Side-chain swaps in a minibinder against a DUF2480 family protein

The target was a DUF2480 family protein from Bacteroidota.

Target sequence: MFINKVENTGILALDLIDFKSNLAIQSFDIKTLLYREAIVKEKEFREALTAVDWSAFRNQAVAINCSVDAIIPPWVYMTLAEKLHPVAAYYDFKTVEALEIDLWIQALQAMDLSHFQQQKVVIRARPNIPASLYMLATERLIPIVQTLMYGEVGMAKVIFKKGKV

Starting binder sequence: QDSRSRASIRRRLEQLVREYAGQPGPFKNRRAYIRALIRNIIRILEILREEAEAGNEEEVEEIRIHLILVAVLLYEALKKL

Co-folded model of the target and the binder:
């Protein structure tokens, strides 16, 4: 699926868009659990925490953030994780954008790249691919490929060739 | 004299300081942490004034303890500059 022969040239294509997660990403702002959006009052915080419908996050990715300058004790993050663990597919203290990149990176890290061993590989040019993904793909492919390229077969820029003399 | 009550408040404050002592939290660096502490203190003072004007004595006391906590955290963060 992630590997395509291009025009019988012996060149395989890797399309980084294929690793984009299909998980819905929800945002959760800690300020909604704070007294006056400023203070952790433990009793009221725990009551608010219990009142959240955590099942609404089932099988979703949850980006936890705090949009106010409240000072948050570490145990608060632990209570959020305890609530999310049985329902969410993924969660972390990050922006939505950063969490999306995490999921994309995880998918690329998990890919079996043995099919690219000693192959000529082009990474397809795509809009809106995070820079980190191009760097990760390069890191993973350089040790195993014959040639690494960027773009399209007829317009590819060579990035790396193995065994250069 | 309220010596027992003051000892209880002191123990409560010491416990709170320990609860917050783990890390500066999600802040990129110490200066960002100090800036957040200062902004939080300003916001807490506004809330404290409003609750005092409303006559909410129990709330004023709890908020005052939290204000002292954040001030201690600010003092400790400034010592490391």
């Amino acid at each position: 699926m992630f590997i395509n022969k291009v025009e019988n040239t012996g060149i395989l294509a890797l399309d980084l868009i294929d690793f984009k997660s299909n998980l819905a990403i929800q945002s959760f702002d800690i300020k909604t659990l704070l007294y006056r959006e400023a203070i952790v009052k433990e009793k009221e915080f725990r009551e608010a925490l219990t009142a959240v419908d955590w099942s609404a996050f089932r099988n979703q990715a949850v980006a936890i953030n705090c949009s106010v300058d409240a000072i948050i004790p570490p145990w608060v993050y632990m209570t959020l994780a305890e609530k999310l663990h049985p329902v969410a597919a993924y969660y972390d203290f990050k922006t939505v954008e950063a969490l999306e990149i995490d999921l994309w990176i995880q998918a690329l890290q998990a890919m079996d790249l043995s099919h690219f061993q000693q192959q000529k590989v082009v990474i397809r040019a795509r809009p809106n691919i995070p820079a980190s993904l191009y760097m990760l793909a390069t890191e993973r492919l350089i040790p195993i490929v014959q040639t690494l390229m960027y773009g399209e077969v007829g317009m590819a820029k060579v990035i790396f060739k193995k065994g250069k003399v | 004299q309220d010596s027992r009550s003051r000892a209880s408040i002191r123990r409560r404050l010491e416990q709170l300081v320990r609860e917050y002592a783990g890390q500066p939290g999600p802040f990129k660096n110490r200066r960002a942490y100090i800036r957040a502490l200062i902004r939080n203190i300003i916001r807490i003072l506004e809330i404290l004034r409003e609750e005092a004007e409303a006559g909410n004595e129990e709330e004023v006391e709890e908020i005052r303890i939290h204000l002292i906590l954040v001030a201690v955290l600010l003092y400790e963060a400034l010592k490391k500059l």

All structures and effects described here were computed rather than measured, and real binding may differ.

The first mutant carried A36K in the binder's second helix and was predicted to boost binding. The alanine had touched only target D69, whereas the lysine reached target I71 as well, and binder P26 lost its contact with target F93. Lysine probably suited the site because its long stem could lie against the isoleucine while bringing positive charge near the aspartate, although no salt bridge appeared. The swap was kept.

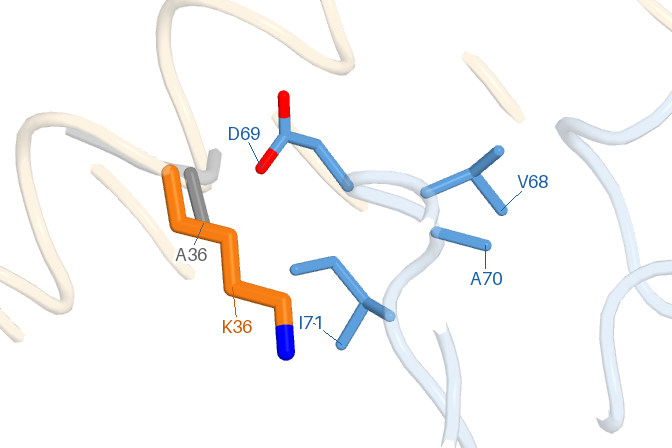
The binder's A36K swap beside target V68, D69, A70 and I71, with the old side chain gray, the new one orange and the target's residues blue. Here and below, any dashes link polar atoms that lie close in one sampled model; the text goes by what most predictions agree on, which may be fewer bonds.

Adding V70H and K79A, both in the third helix, boosted predicted binding. The valine had only grazed target I71, but the larger histidine rested against it. Binder Y33 also settled against I71, while binder N40 gained a hydrogen bond to that residue's backbone and a contact with target A70. Position 79 had no lasting contact in either form, which made the histidine the likelier contributor, though neither swap was tested alone. Both were carried forward.

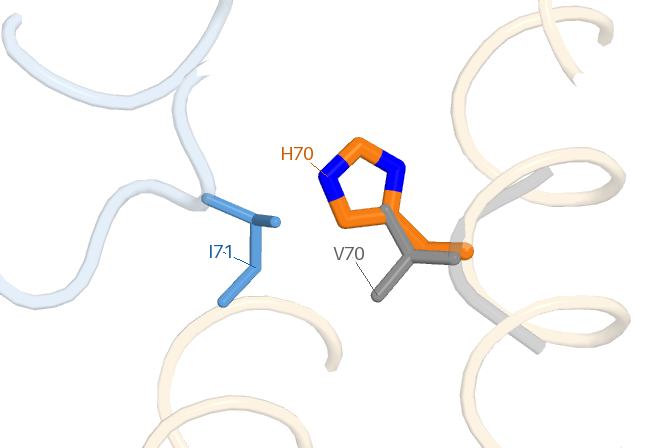
The binder's V70H swap, shown with target I71.

The next mutant combined N40S and E51D in the second helix, and predicted binding was about level with the best design so far. The asparagine had formed hydrogen bonds to the backbone of target A38 and I71, whereas serine merely brushed target D69, A70 and I71. At position 51, aspartate preserved the glutamate's hydrogen bond to target Y35 and salt bridge with target R36. A shorter acid apparently sufficed there, and the asparagine's bonds seemed dispensable. Neither swap was adopted.

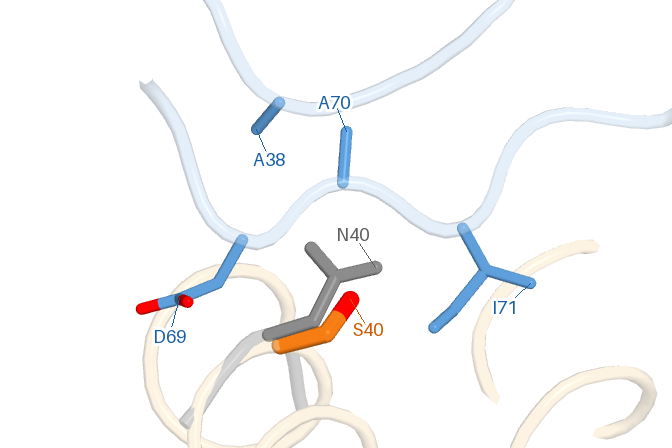
The binder's N40S swap, shown with target A38, D69, A70 and I71.

Pairing N40V with I47Q in the same helix was predicted to diminish binding. Valine, whose side chain cannot form hydrogen bonds, retained only the contact with target D69. Binder I47 had lain against target Y35 and R36; glutamine stayed with R36 and bonded to its backbone but left the tyrosine. Binder E51 also lost its hydrogen bond to Y35, and binder R39 parted from D69, while binder K36 and R43 gained bonds to the target backbone. Since serine had been tolerated at position 40, either valine's branched shape or the loss of nonpolar contact at 47 was a plausible cause. The pair was dropped.

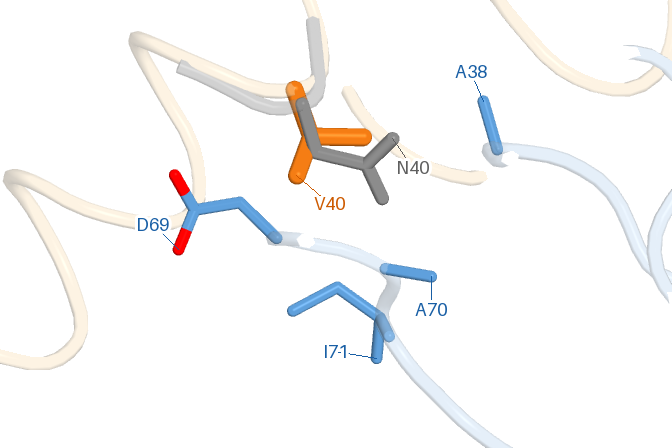
The binder's N40V swap, shown with target A38, D69, A70 and I71.

With Q15K in the first helix, predicted binding was essentially unchanged. The glutamine had made no regular contact with the target, and the lysine formed a salt bridge with target E42. Exposed charge pairs often yield little because both partners must give up favorable interactions with water, which may have been the case here. The best design so far kept Q15.

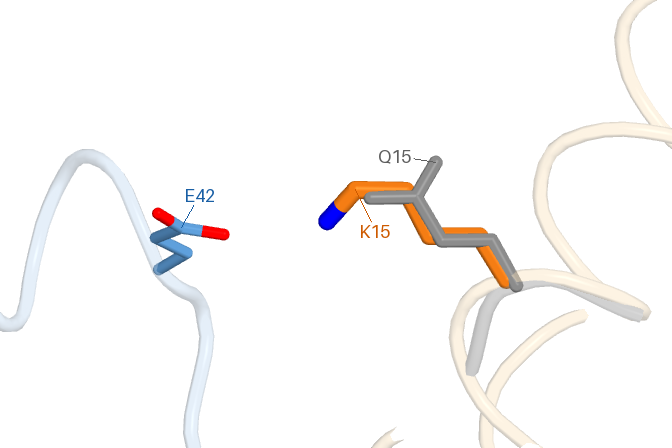
The binder's Q15K swap, shown with target E42.

A mutant with one swap in each helix, Q23A, E53A and E58K, was predicted to boost binding. The glutamine's hydrogen bond to the backbone of target I72 disappeared, leaving an alanine that only skimmed target I71, I72 and P74. Positions 53 and 58 had no persistent target contact before or after, so the contacts did not explain the gain. Alanine's preference for helices or the binder's more positive charge might have helped. All three swaps entered the best design so far.

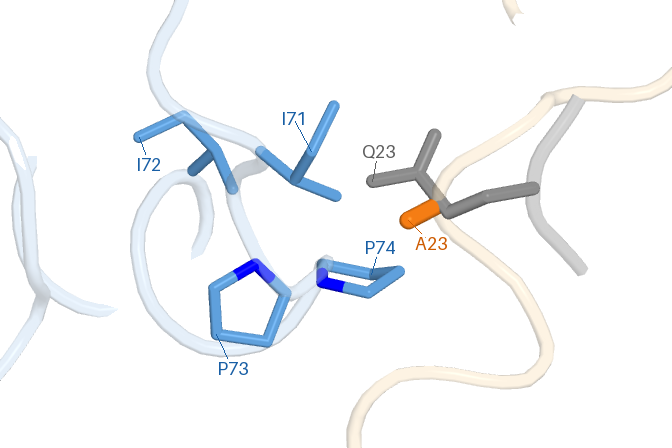
The binder's Q23A swap, shown with target I71, I72, P73 and P74.

Together, E59Q, I65V and Y75E in the third helix diminished predicted binding. Glutamine at 59 still leaned on target Y35, but the salt bridge with target K41 became a hydrogen bond from a neutral side chain. Positions 65 and 75 did not engage the target in either form. Farther away, binder N40 lost its backbone bonds and its contact with target A70. Weaker attraction to K41 was a reasonable explanation, although the other swaps could have unsettled the helix. None was retained.

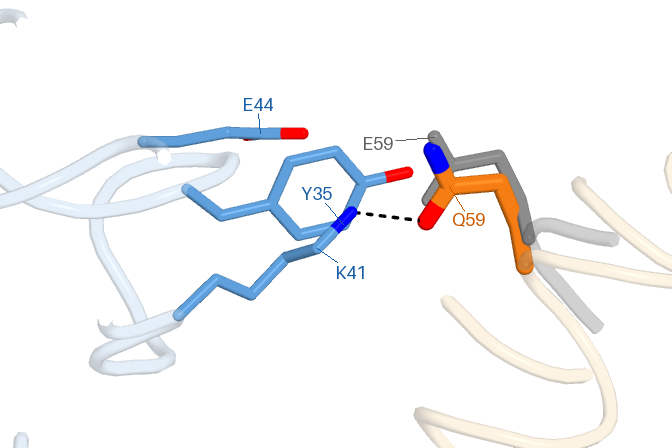
The binder's E59Q swap, shown with target Y35, K41 and E44.

The second-helix swaps I38R and N40A made little difference to predicted binding. Binder position 38 held no steady contact as either isoleucine or arginine. Alanine at 40 gave up the bonds to the target backbone and scarcely reached target D69 and I71, while binder I47 slipped away from target Y35. As with serine, a small residue seemed acceptable in place of a well-connected asparagine. The best design so far stayed as it was.

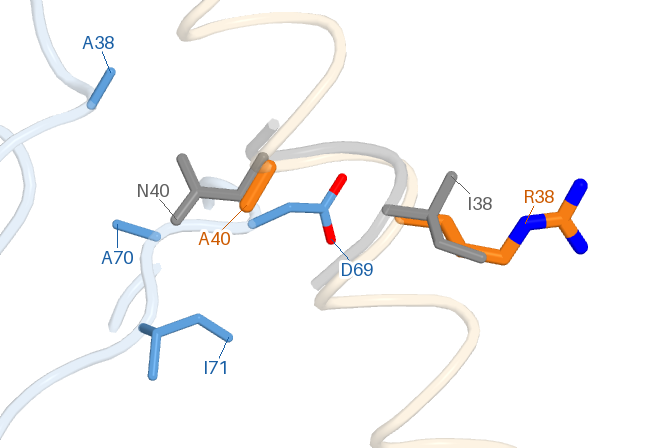
The binder's N40A and I38R swaps, shown with target A38, D69, A70 and I71.

Changing neighbors in the second helix, R43Y and I44N, was predicted to diminish binding sharply. Tyrosine removed a positive charge from the vicinity of target R36, bonded to that residue's backbone and touched target A38, all seemingly favorable changes. Asparagine at 44 still met target I39, but it put a polar amide where two isoleucines had been in contact. Binder Y33 also lost target I71, and binder N40 lost part of its hold. The cost of placing an amide against a nonpolar surface may have dominated, though the tyrosine's bulk could not be excluded. Both swaps were discarded.

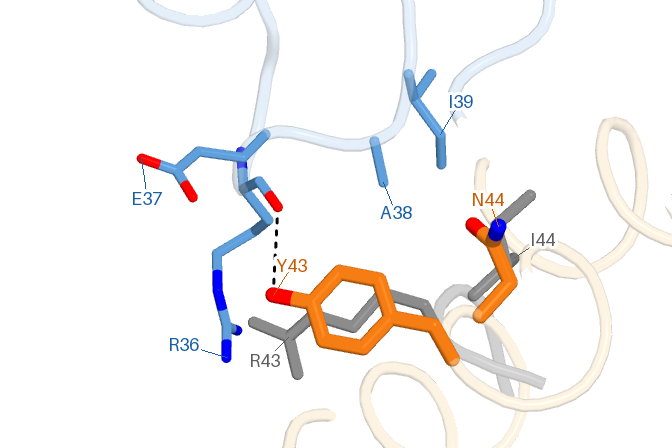
The binder's R43Y and I44N swaps, shown with target R36, E37, A38 and I39.

Predicted binding held roughly steady with I63T in the third helix. The isoleucine had nestled against target Y35 and I39, whereas threonine formed a hydrogen bond to target K41. Binder I47 and E59 lost contact with Y35, and binder E51 lost its salt bridge with target R36. The new polar interaction may have offset these losses at a position within reach of both nonpolar and charged groups. The swap was not taken forward.

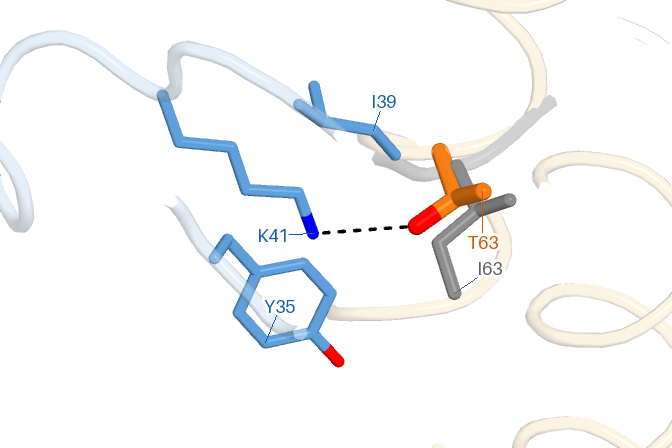
The binder's I63T swap, shown with target Y35, I39 and K41.

A mutant bearing E19P in the first helix and K36R in the second showed greatly diminished predicted binding. Despite lying near the like charge of target E42, the glutamate had rested against target W75 and formed a hydrogen bond with it. Proline made only glancing contact with target P73, P74 and W75. The arginine kept the lysine's contacts and added bonds to the backbone of target V68, D69 and A70. Elsewhere, binder E62 gained a salt bridge with target K41 and binder I63 left target I39. Proline was the stronger suspect, since it both removed the bond to W75 and tends to distort helices, but its effect was not isolated. The pair was set aside.

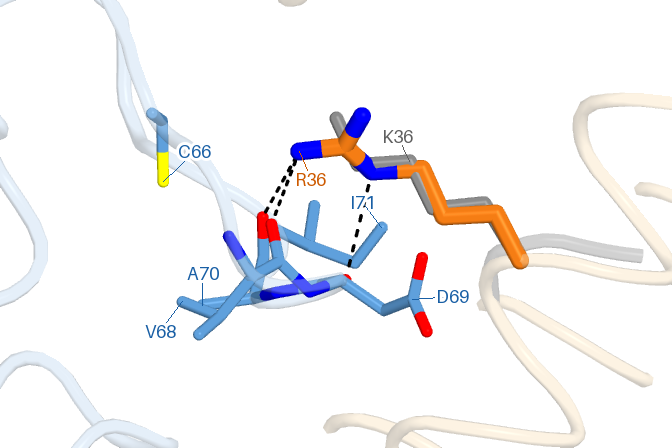
The binder's K36R swap, shown with target C66, V68, D69, A70 and I71.

Combining Y20W in the first helix with R39K and R43M in the second was predicted to diminish binding substantially. Tryptophan kept the tyrosine's contacts with target I71 and P73, reached target V40 and bonded to the I71 backbone. Lysine at 39 stayed beside target D69 but lacked the arginine's salt bridge. Methionine at 43 relieved the like-charge pairing with target R36 and touched target A38 and D69, while binder I47 lost target Y35. The missing salt bridge or the strain of fitting a larger ring may have outweighed the added contacts. None of these swaps was kept.

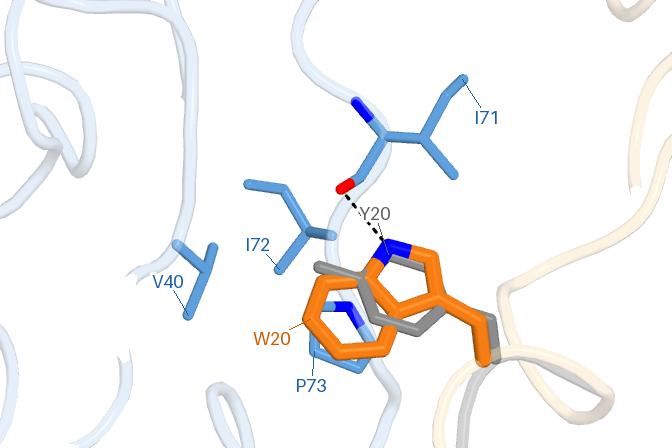
The binder's Y20W swap, shown with target V40, I71, I72 and P73.

On its own, I47E in the second helix strongly diminished predicted binding. Glutamate lost the isoleucine's contact with target Y35 and remained against target R36 without forming a salt bridge. Binder R43 found new partners, including a salt bridge with target E37, and binder N40 loosened its hold on target A70 and I71. Other mutants had lost the Y35 contact at little cost, so the likelier problem was a partly buried charge close to the binder's own E50 and E51. The isoleucine was retained.

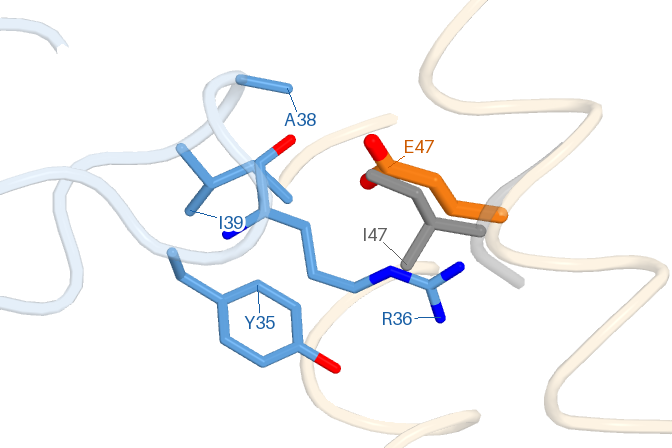
The binder's I47E swap, shown with target Y35, R36, A38 and I39.

The swaps Y20V and Y33I, in the first and second helices, were predicted to diminish binding by a wide margin. Valine still touched target I71 and P73, but isoleucine at 33 lost the tyrosine's contact with I71. Binder K36 also left I71 and binder N40 lost its bond to that residue's backbone, although binder L73 came into contact with it. The smaller, branched side chains probably could not enclose the target isoleucine as the aromatic rings had. Both tyrosines stayed.

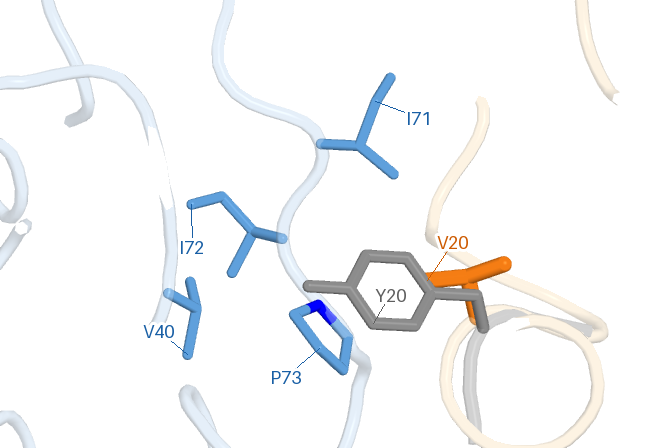
The binder's Y20V swap, shown with target V40, I71, I72 and P73.

At the binder's C-terminal end, L81Q diminished predicted binding. Neither leucine nor glutamine had a sustained contact with the target. Binder N40 lost its bond to the backbone of target A38 and binder I47 lost target Y35, but similar losses had been tolerated before, so the contacts offered no clear explanation. The swap was left out.

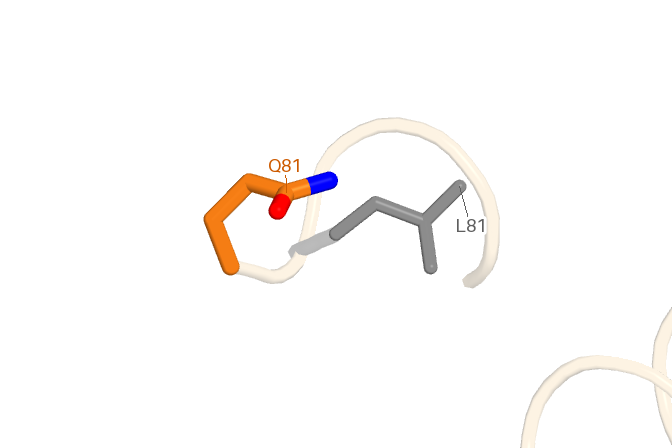
The binder's L81Q swap, with no target residue near enough to be drawn.

The best design overall carried Q23A, A36K, E53A, E58K, V70H and K79A. Together these swaps were predicted to boost binding greatly over the starting design, and the interface was modelled with confidence.

Final binder sequence: QDSRSRASIRRRLEQLVREYAGAPGPFKNRRAYIRKLIRNIIRILEILREEAAAGNEKEVEEIRIHLILHAVLLYEALAKL

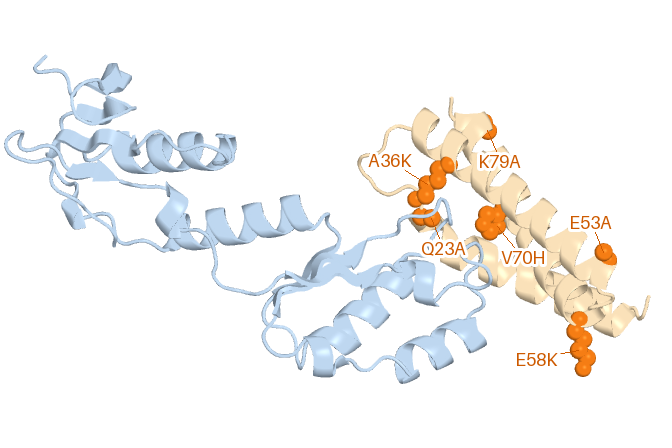
The final complex, with the target pale blue, the binder pale orange and the side chains that differ from the start as orange spheres.

The predictions favored a binder that covered two loop regions of the target. Around target I71 and P73, they favored aromatic and long side chains, supplied by binder Y20, Y33, K36, L37 and H70, flanked by binder R39 pairing with target D69 and binder E19 bonding to target W75. Along the loop from target Y35 to K41, they favored nonpolar residues at binder positions 44 and 47, bordered by acids at 50 and 51 for target R36 and at 59 for target K41. Binder position 40 tolerated serine or alanine, 51 aspartate and 63 threonine.

The clearest things to avoid were an acid at binder position 47 and, for less evident reasons, glutamine in place of the terminal leucine. Mutants with several swaps also argued, less directly, against proline at 19, a polar residue at 44, resizing the tyrosines at 20 and 33, and giving up the salt bridges at 39 and 59. Extra hydrogen bonds or charge pairs were not in themselves enough to boost predicted binding.